Side-chain swaps in a minibinder against RegX3

The target was the OmpR-family response regulator RegX3 from Flavobacterium: MNTIPNLLIIENDTMTSDILSIILEREKFNLTIAKDGNEAISLVQKKPFDLILIAILIPPRSGLEVINYLSKNYPNIPIVALSNLADEEKTVEEAFQLGVSDFIAKPFNPNELLLRIKRLLKK

The starting design was a 68-residue minibinder: NEEEIKEKIAELKEIWKTLVKYMKKYEEAKKNGASEEVLKKIRKKVRILVEVYLDVMEELEELIEEAN

Modelled complex:
């Protein structure tokens, strides 16, 4: 029997985390929000997550540092990166090399967000 | 029916345009050093627009399911 998915959101920007919360809580996912990379790493050490949404540019660590940690230590958890369309192609390529499962560009469409997350949560 | 589905798709497009407008307004205000009170007001508008978008999207999904 399937349980409710636990999602970790790693995002410093309050507007973005508000939008994600409204969309994902309406879908009845369990959400945990980390505002920075240090908090995120602490949280994944304490409890299991089924999917991680991460902003590439978060202080005090870059999102790429956090992605590297997560993909090495939790390789079975899909990671979806939130990127600005103006982000350098090099940064996007590095995230894929580190094992990111998908990208969603800001500003993100709610329907597109849900479709991509649900696809990754299916087995 | 197809006409109702087309109307909902058009409605979603308009809400999305307005939502993007307010997201950009937030980023501009933040760059210009706007007060937290101003930023909260814009975030509230964004939240309302996201809620409306999701309401219309749910209505569209029901119409499509009925057409099956």
């Amino acid at each position: 029997m399937n349980t409710i998915p636990n999602l970790l959101i790693i995002e410093n920007d309050t507007m973005t985390s508000d939008i994600l919360s409204i969309i994902l809580e309406r879908e009845k996912f369990n959400l945990t929000i980390a505002k920075d990379g240090n908090e995120a790493i602490s949280l994944v050490q304490k409890k299991p997550f089924d999917l991680i949404l991460i902003a590439i540019l978060i202080p005090p660590r870059s999102g790429l540092e956090v992605i590297n940690y997560l993909s090495k230590n939790y390789p079975n958890i899909p990671i979806v990166a939130l990127s600005n369309l103006a982000d350098e192609e090099k940064t996007v390529e590095e995230a894929f090399q580190l094992g990111v499962s998908d990208f969603i560009a800001k500003p993100f469409n709610p329907n597109e967000l849900l479709l991509r997350i649900k696809r990754l949560l299916k087995k | 029916n197809e006409e109702e589905i087309k109307e909902k798709i058009a409605e979603l497009k308009e809400i999305w345009k307005t939502l993007v407008k307010y997201m950009k307004k937030y980023e501009e205000a933040k760059k210009n050093g706007a007060s937290e009170e101003v930023l909260k007001k814009i975030r509230k508008k964004v939240r309302i627009l996201v809620e409306v978008y999701l309401d219309v999207m749910e209505e569209l999904e029901e119409l499509i399911e009925e057409a099956n």

Two binder helices lay across a hydrophobic patch formed by the target's Met15, Ile19, Ile22 and Ile23. Beside it ran the target's Pro107 to Asn111 stretch, and its Asp13, Asp18 and Arg26 supplied charges around the edge. All structures and outcomes here were computed, and none was measured. Every swap was made in the binder, on the best design so far, called the current lead.

1. The first step combined V50A and E58Q. Val50 had touched the target's Ile19, Ile22 and Ile23, and Glu58 had formed a salt bridge with its Arg26. The modelled interaction got much weaker. Ala50 reached only Ile22, and neutral Gln58 just grazed Arg26, so lost packing, lost charge or both could have been responsible.

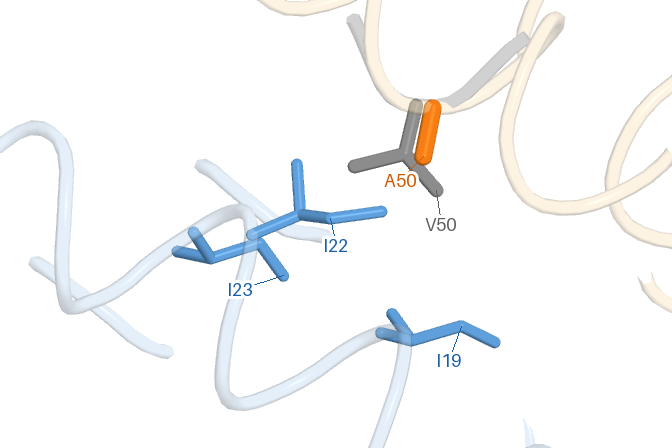
V50A beside target Ile19, Ile22 and Ile23, with the old side chain gray, the new one orange and target residues blue. Only one of the repeated predictions is pictured each time, with dashes for its possible hydrogen bonds; the text goes by what most predictions agree on, which may be fewer bonds.

2. Next came K30E and L54R. Lys30 had paired with target Asp13, while Leu54 had rested against target Ile22, Ile23 and Arg26. The swaps were predicted to diminish binding sharply, and no reliable bound arrangement emerged. Each plausibly brought like charges together, Glu30 with Asp13 and Arg54 with Arg26.

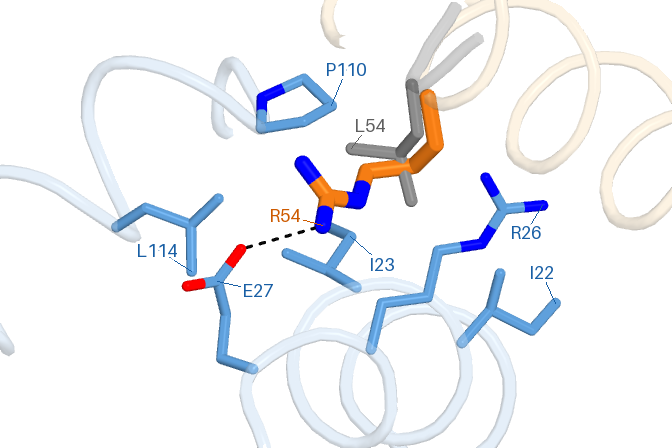
L54R among target Ile22, Ile23, Arg26, Glu27, Pro110 and Leu114.

3. M23I and M57L replaced methionines that had touched, respectively, the target's Met15, Ile19 and Pro107 and its Asn111. The pair was predicted to boost binding and became the current lead. Both new residues kept those partners, and binder Glu27 no longer sat close to the like-charged target Asp13. That relief, or less flexible side chains, may have helped.

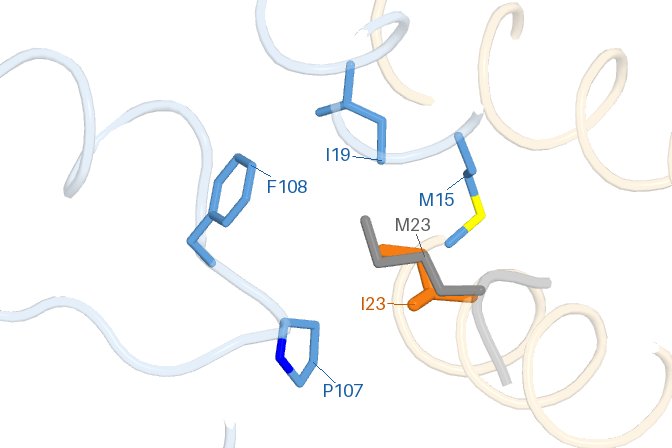
M23I with target Met15, Ile19, Pro107 and Phe108.

4. This step joined Y26F, L54Y and E58A. Binder Tyr26 had contacted target Met15, Leu54 the target's Ile22, Ile23 and Arg26, and Glu58 that same arginine. Modelled binding fell steeply, leaving the binder's placement uncertain. A tyrosine may have been too bulky at 54, although a hydroxyl and a charge disappeared elsewhere too.

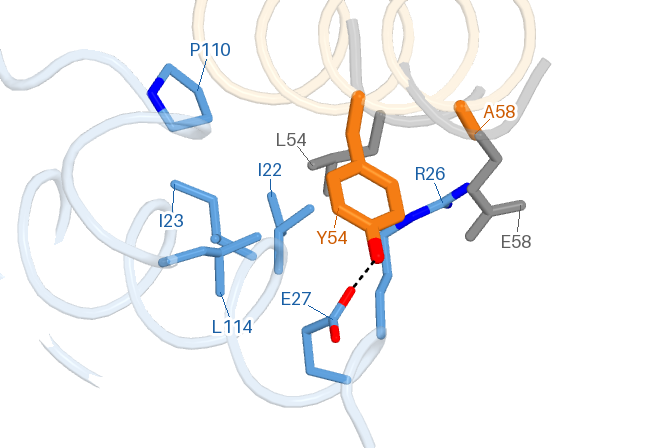
L54Y and E58A near target Ile22, Ile23, Arg26, Glu27, Pro110 and Leu114.

5. L54Y was then paired with L57F, replacing the leucines against the target's Ile22, Ile23 and Arg26 and against its Asn111. The modelled interaction became far weaker, again without a dependable docking position. The shared swap cast suspicion on Tyr54, though Phe57 could have added crowding.

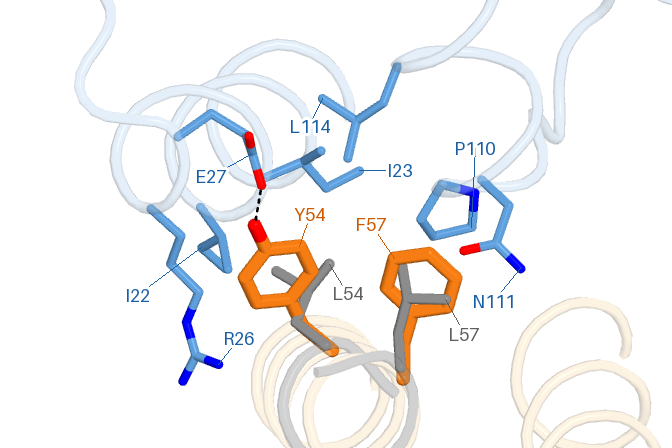
L54Y and L57F near target Ile22, Ile23, Arg26, Glu27, Pro110, Asn111 and Leu114.

6. L57H and E58W altered the residues facing target Asn111 and Arg26. Together they were predicted to diminish binding. His57 hydrogen-bonded to Asn111, but Trp58 found no lasting partner. Binder Arg43 gained a salt bridge to target Asp18, while binder Glu51 lost a backbone hydrogen bond with Arg26 and binder Tyr53 lost touch with Asn111. The losses apparently outweighed the gains.

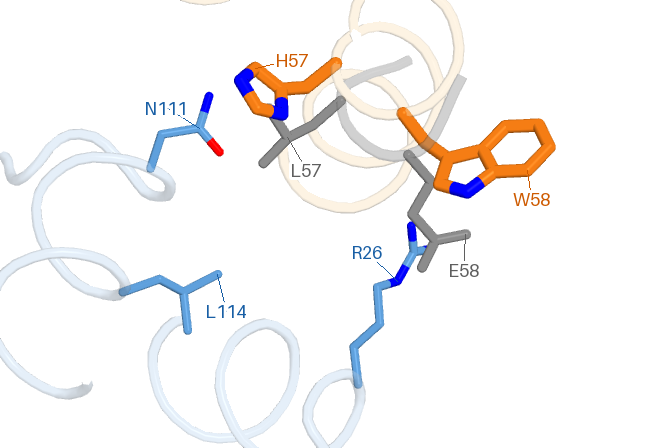
L57H and E58W beside target Arg26, Asn111 and Leu114.

7. W16F, V50T and E51R came together. Trp16 had covered target Pro107 through Pro110, Val50 had met target Ile19, Ile22 and Ile23, and Glu51 had touched target Ile22 and bonded with Arg26. The modelled interaction got stronger, making this the current lead. Phe16 kept Phe108, Asn109 and Pro110, Thr50 kept Ile22 and Ile23, and Arg51 kept only Ile22. Binder Leu19 also left target Pro110. These shrinking contacts did not explain the gain, and no single swap could be credited.

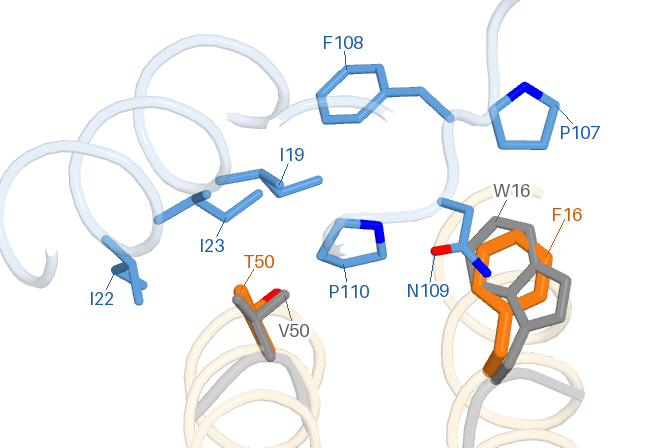
W16F and V50T with target Ile19, Ile22, Ile23 and Pro107 through Pro110.

8. R51F and E65A changed an arginine touching target Ile22 and a glutamate with no regular partner. Predicted binding stayed about level, and the current lead stood. Phe51 still met Ile22, suggesting that a ring could serve as well as arginine's hydrocarbon stem. Binder Arg47 lost its salt bridge to target Asp18 without evident cost.

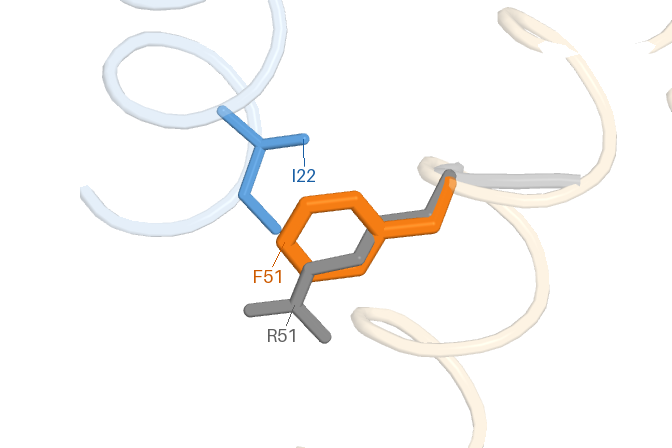
R51F next to target Ile22.

9. I23V came with D55K. Binder Ile23 had touched target Met15, Ile19 and Pro107, and Asp55 had paired with target Arg26. The modelled interaction weakened. The shorter Val23 missed Ile19, and Lys55 made no persistent contact, probably because a positive side chain was a poor neighbor for arginine.

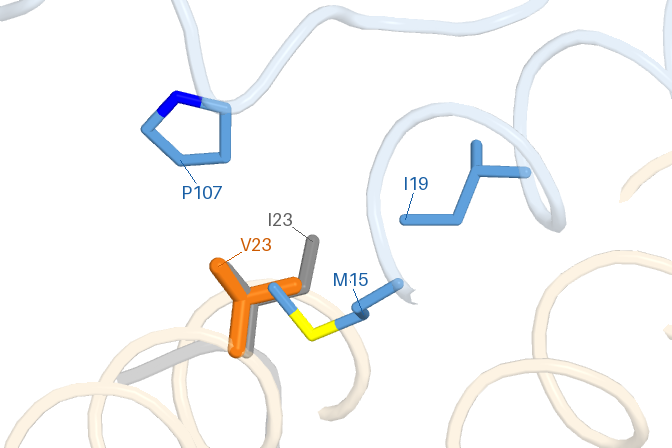
I23V with target Met15, Ile19 and Pro107.

10. R43Y, R47N and E58A removed three charges. Arg43 had lain against target Thr14 and Met15, Arg47 against target Ile22 and Asp18, and Glu58 against target Arg26. This was predicted to diminish binding. Tyr43 kept its neighbors, Asn47 traded the Asp18 salt bridge for a hydrogen bond, and Ala58 scarcely reached Arg26. New contacts from binder Leu19 to target Pro110 and binder Tyr26 to target Asp13 apparently could not offset the lost charge pairing.

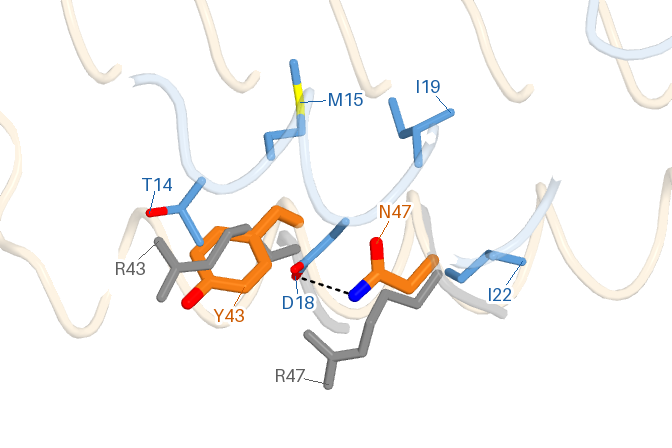
R43Y and R47N beside target Thr14, Met15, Asp18, Ile19 and Ile22.

11. Here the swaps were E3P, E27D and R47K. Glu3 had no consistent target contact, binder Glu27 had brushed target Met15, and Arg47 had engaged target Asp18 and Ile22. The modelled interaction was essentially unchanged, so the current lead remained. Pro3 and Asp27 stayed peripheral. Lys47 touched both partners without a salt bridge, again suggesting that this bridge was dispensable.

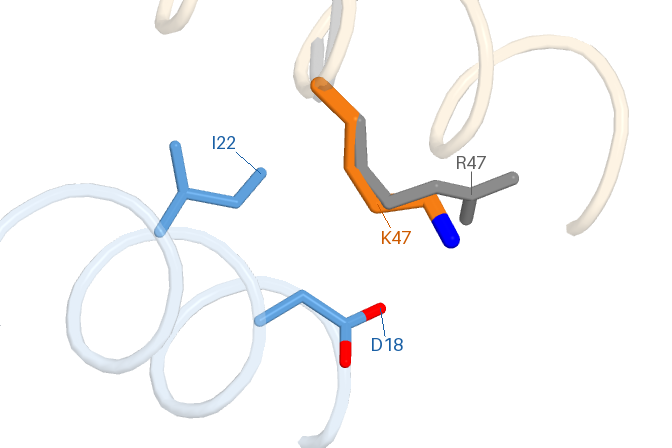
R47K with target Asp18 and Ile22.

12. I23V returned, now with Y53L. Binder Ile23 had met target Met15, Ile19 and Pro107, while Tyr53 had hydrogen-bonded to target Asn109 and leaned on Pro110 and Asn111. Predicted binding dropped greatly. Val23 retained only Met15, and Leu53, which had no hydroxyl, only Pro110. Both helices seemed to have loosened their hold on the target's loop.

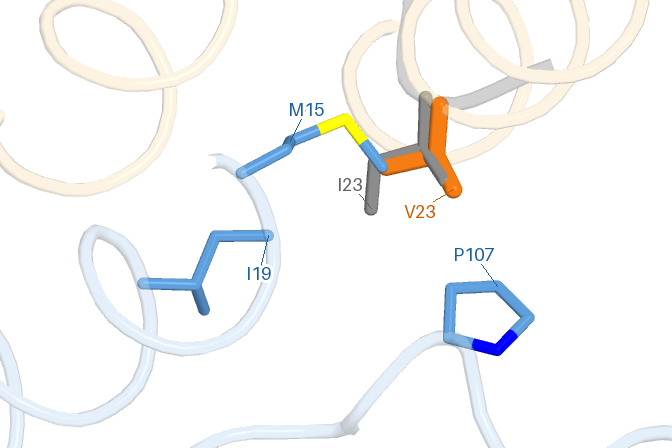
I23V against target Met15, Ile19 and Pro107.

13. F16N, K30Y and R43I replaced the ring on target Phe108, Asn109 and Pro110, the lysine paired with target Asp13, and the arginine on target Thr14 and Met15. They were predicted to diminish binding severely, and the complex could not be placed with confidence. Losing the ring or the salt bridge was a plausible cause, but the effects could not be separated.

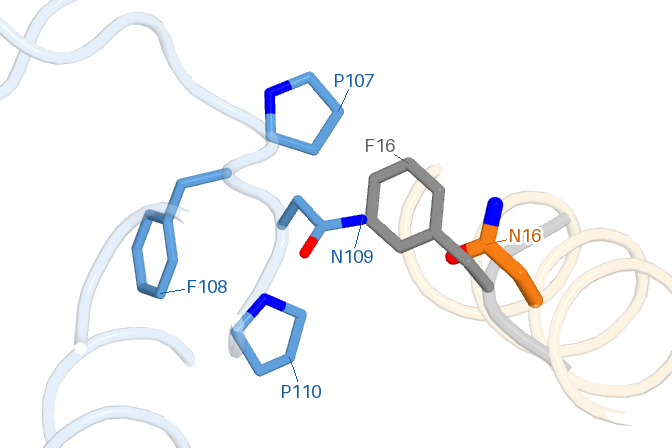
F16N, laid onto the earlier design's pose, near target Pro107 through Pro110.

14. F16H was combined with E27M and R51L. Phe16 had covered target Phe108 through Pro110, binder Glu27 had skimmed target Met15, and Arg51 had touched target Ile22. The modelled interaction got weaker. His16 held only Asn109, Met27 had no stable contact, and Leu51 kept Ile22. Binder Leu19 regained target Pro110, while binder Arg47 lost packing against target Asp18. The smaller, more polar ring probably suited the loop less well.

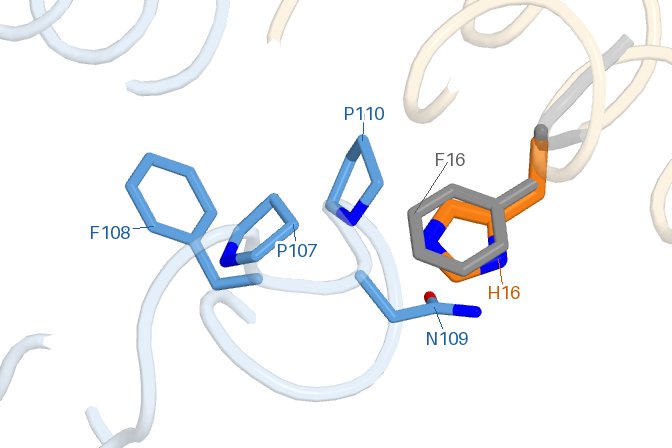
F16H beside target Pro107, Phe108, Asn109 and Pro110.

15. V46S and R51L changed a valine on target Met15 and Ile19 and the arginine on target Ile22. Predicted binding held roughly steady, and neither was carried forward. Ser46 kept only Met15, Leu51 kept Ile22, and binder Arg43 gained a salt bridge to target Asp18, perhaps compensating. Leu51's tolerance here pointed further toward His16 in step 14.

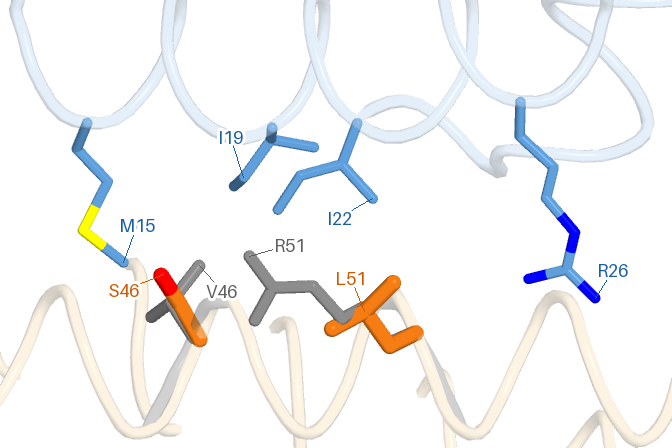
V46S and R51L with target Met15, Ile19, Ile22 and Arg26.

16. Y53N and D55T replaced the tyrosine spanning target Asn109, Pro110 and Asn111 and the aspartate paired with target Arg26. The modelled interaction got much weaker. Asn53 touched only Pro110, and Thr55 offered Arg26 a hydrogen bond without a charge. Like leucine earlier, asparagine seemed to lack tyrosine's reach.

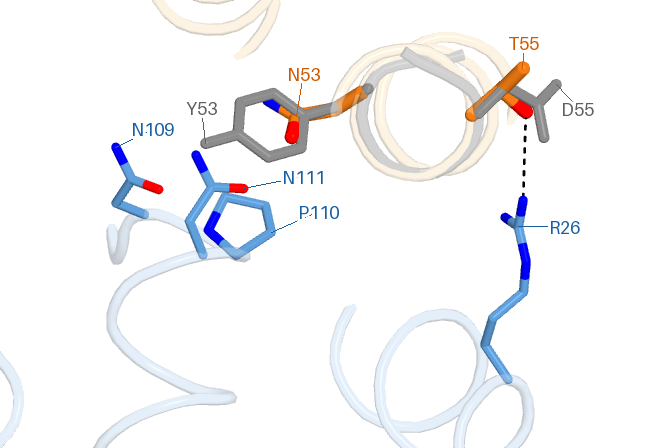
Y53N and D55T near target Arg26, Asn109, Pro110 and Asn111.

The best design overall came from step 7 and carried W16F, M23I, V50T, E51R and M57L. Its interface was modelled with confidence, and it was predicted to bind more strongly than the start.

Its sequence was: NEEEIKEKIAELKEIFKTLVKYIKKYEEAKKNGASEEVLKKIRKKVRILTRVYLDVLEELEELIEEAN

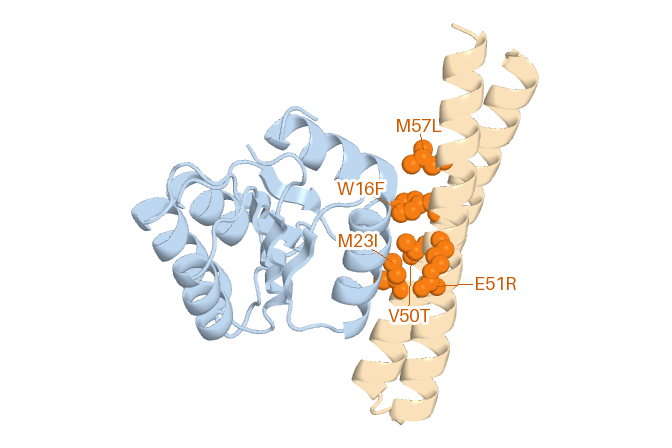
The final complex, with the target pale blue, the binder pale orange and side chains that differ from the start as orange spheres.

Since swaps always came in groups, preferences at single positions remained inferences. Over the target's hydrophobic patch, the predictions favored binder Ile23, a small branched residue such as threonine at 50, and Leu54. Along the target's loop and the adjoining helix, they favored a nonpolar aromatic ring at binder position 16, Tyr53 with its hydrogen bond, and leucine at 57. At the edges, they favored binder Lys30 facing target Asp13, and binder Asp55 and Glu58 facing target Arg26. Binder positions 46, 47 and 51 allowed some variety. The predictions argued against shortening 23 or 53, alanine at 50, bulky or charged residues at 54, polar residues at 16, and removing or reversing the charges that faced Asp13 and Arg26.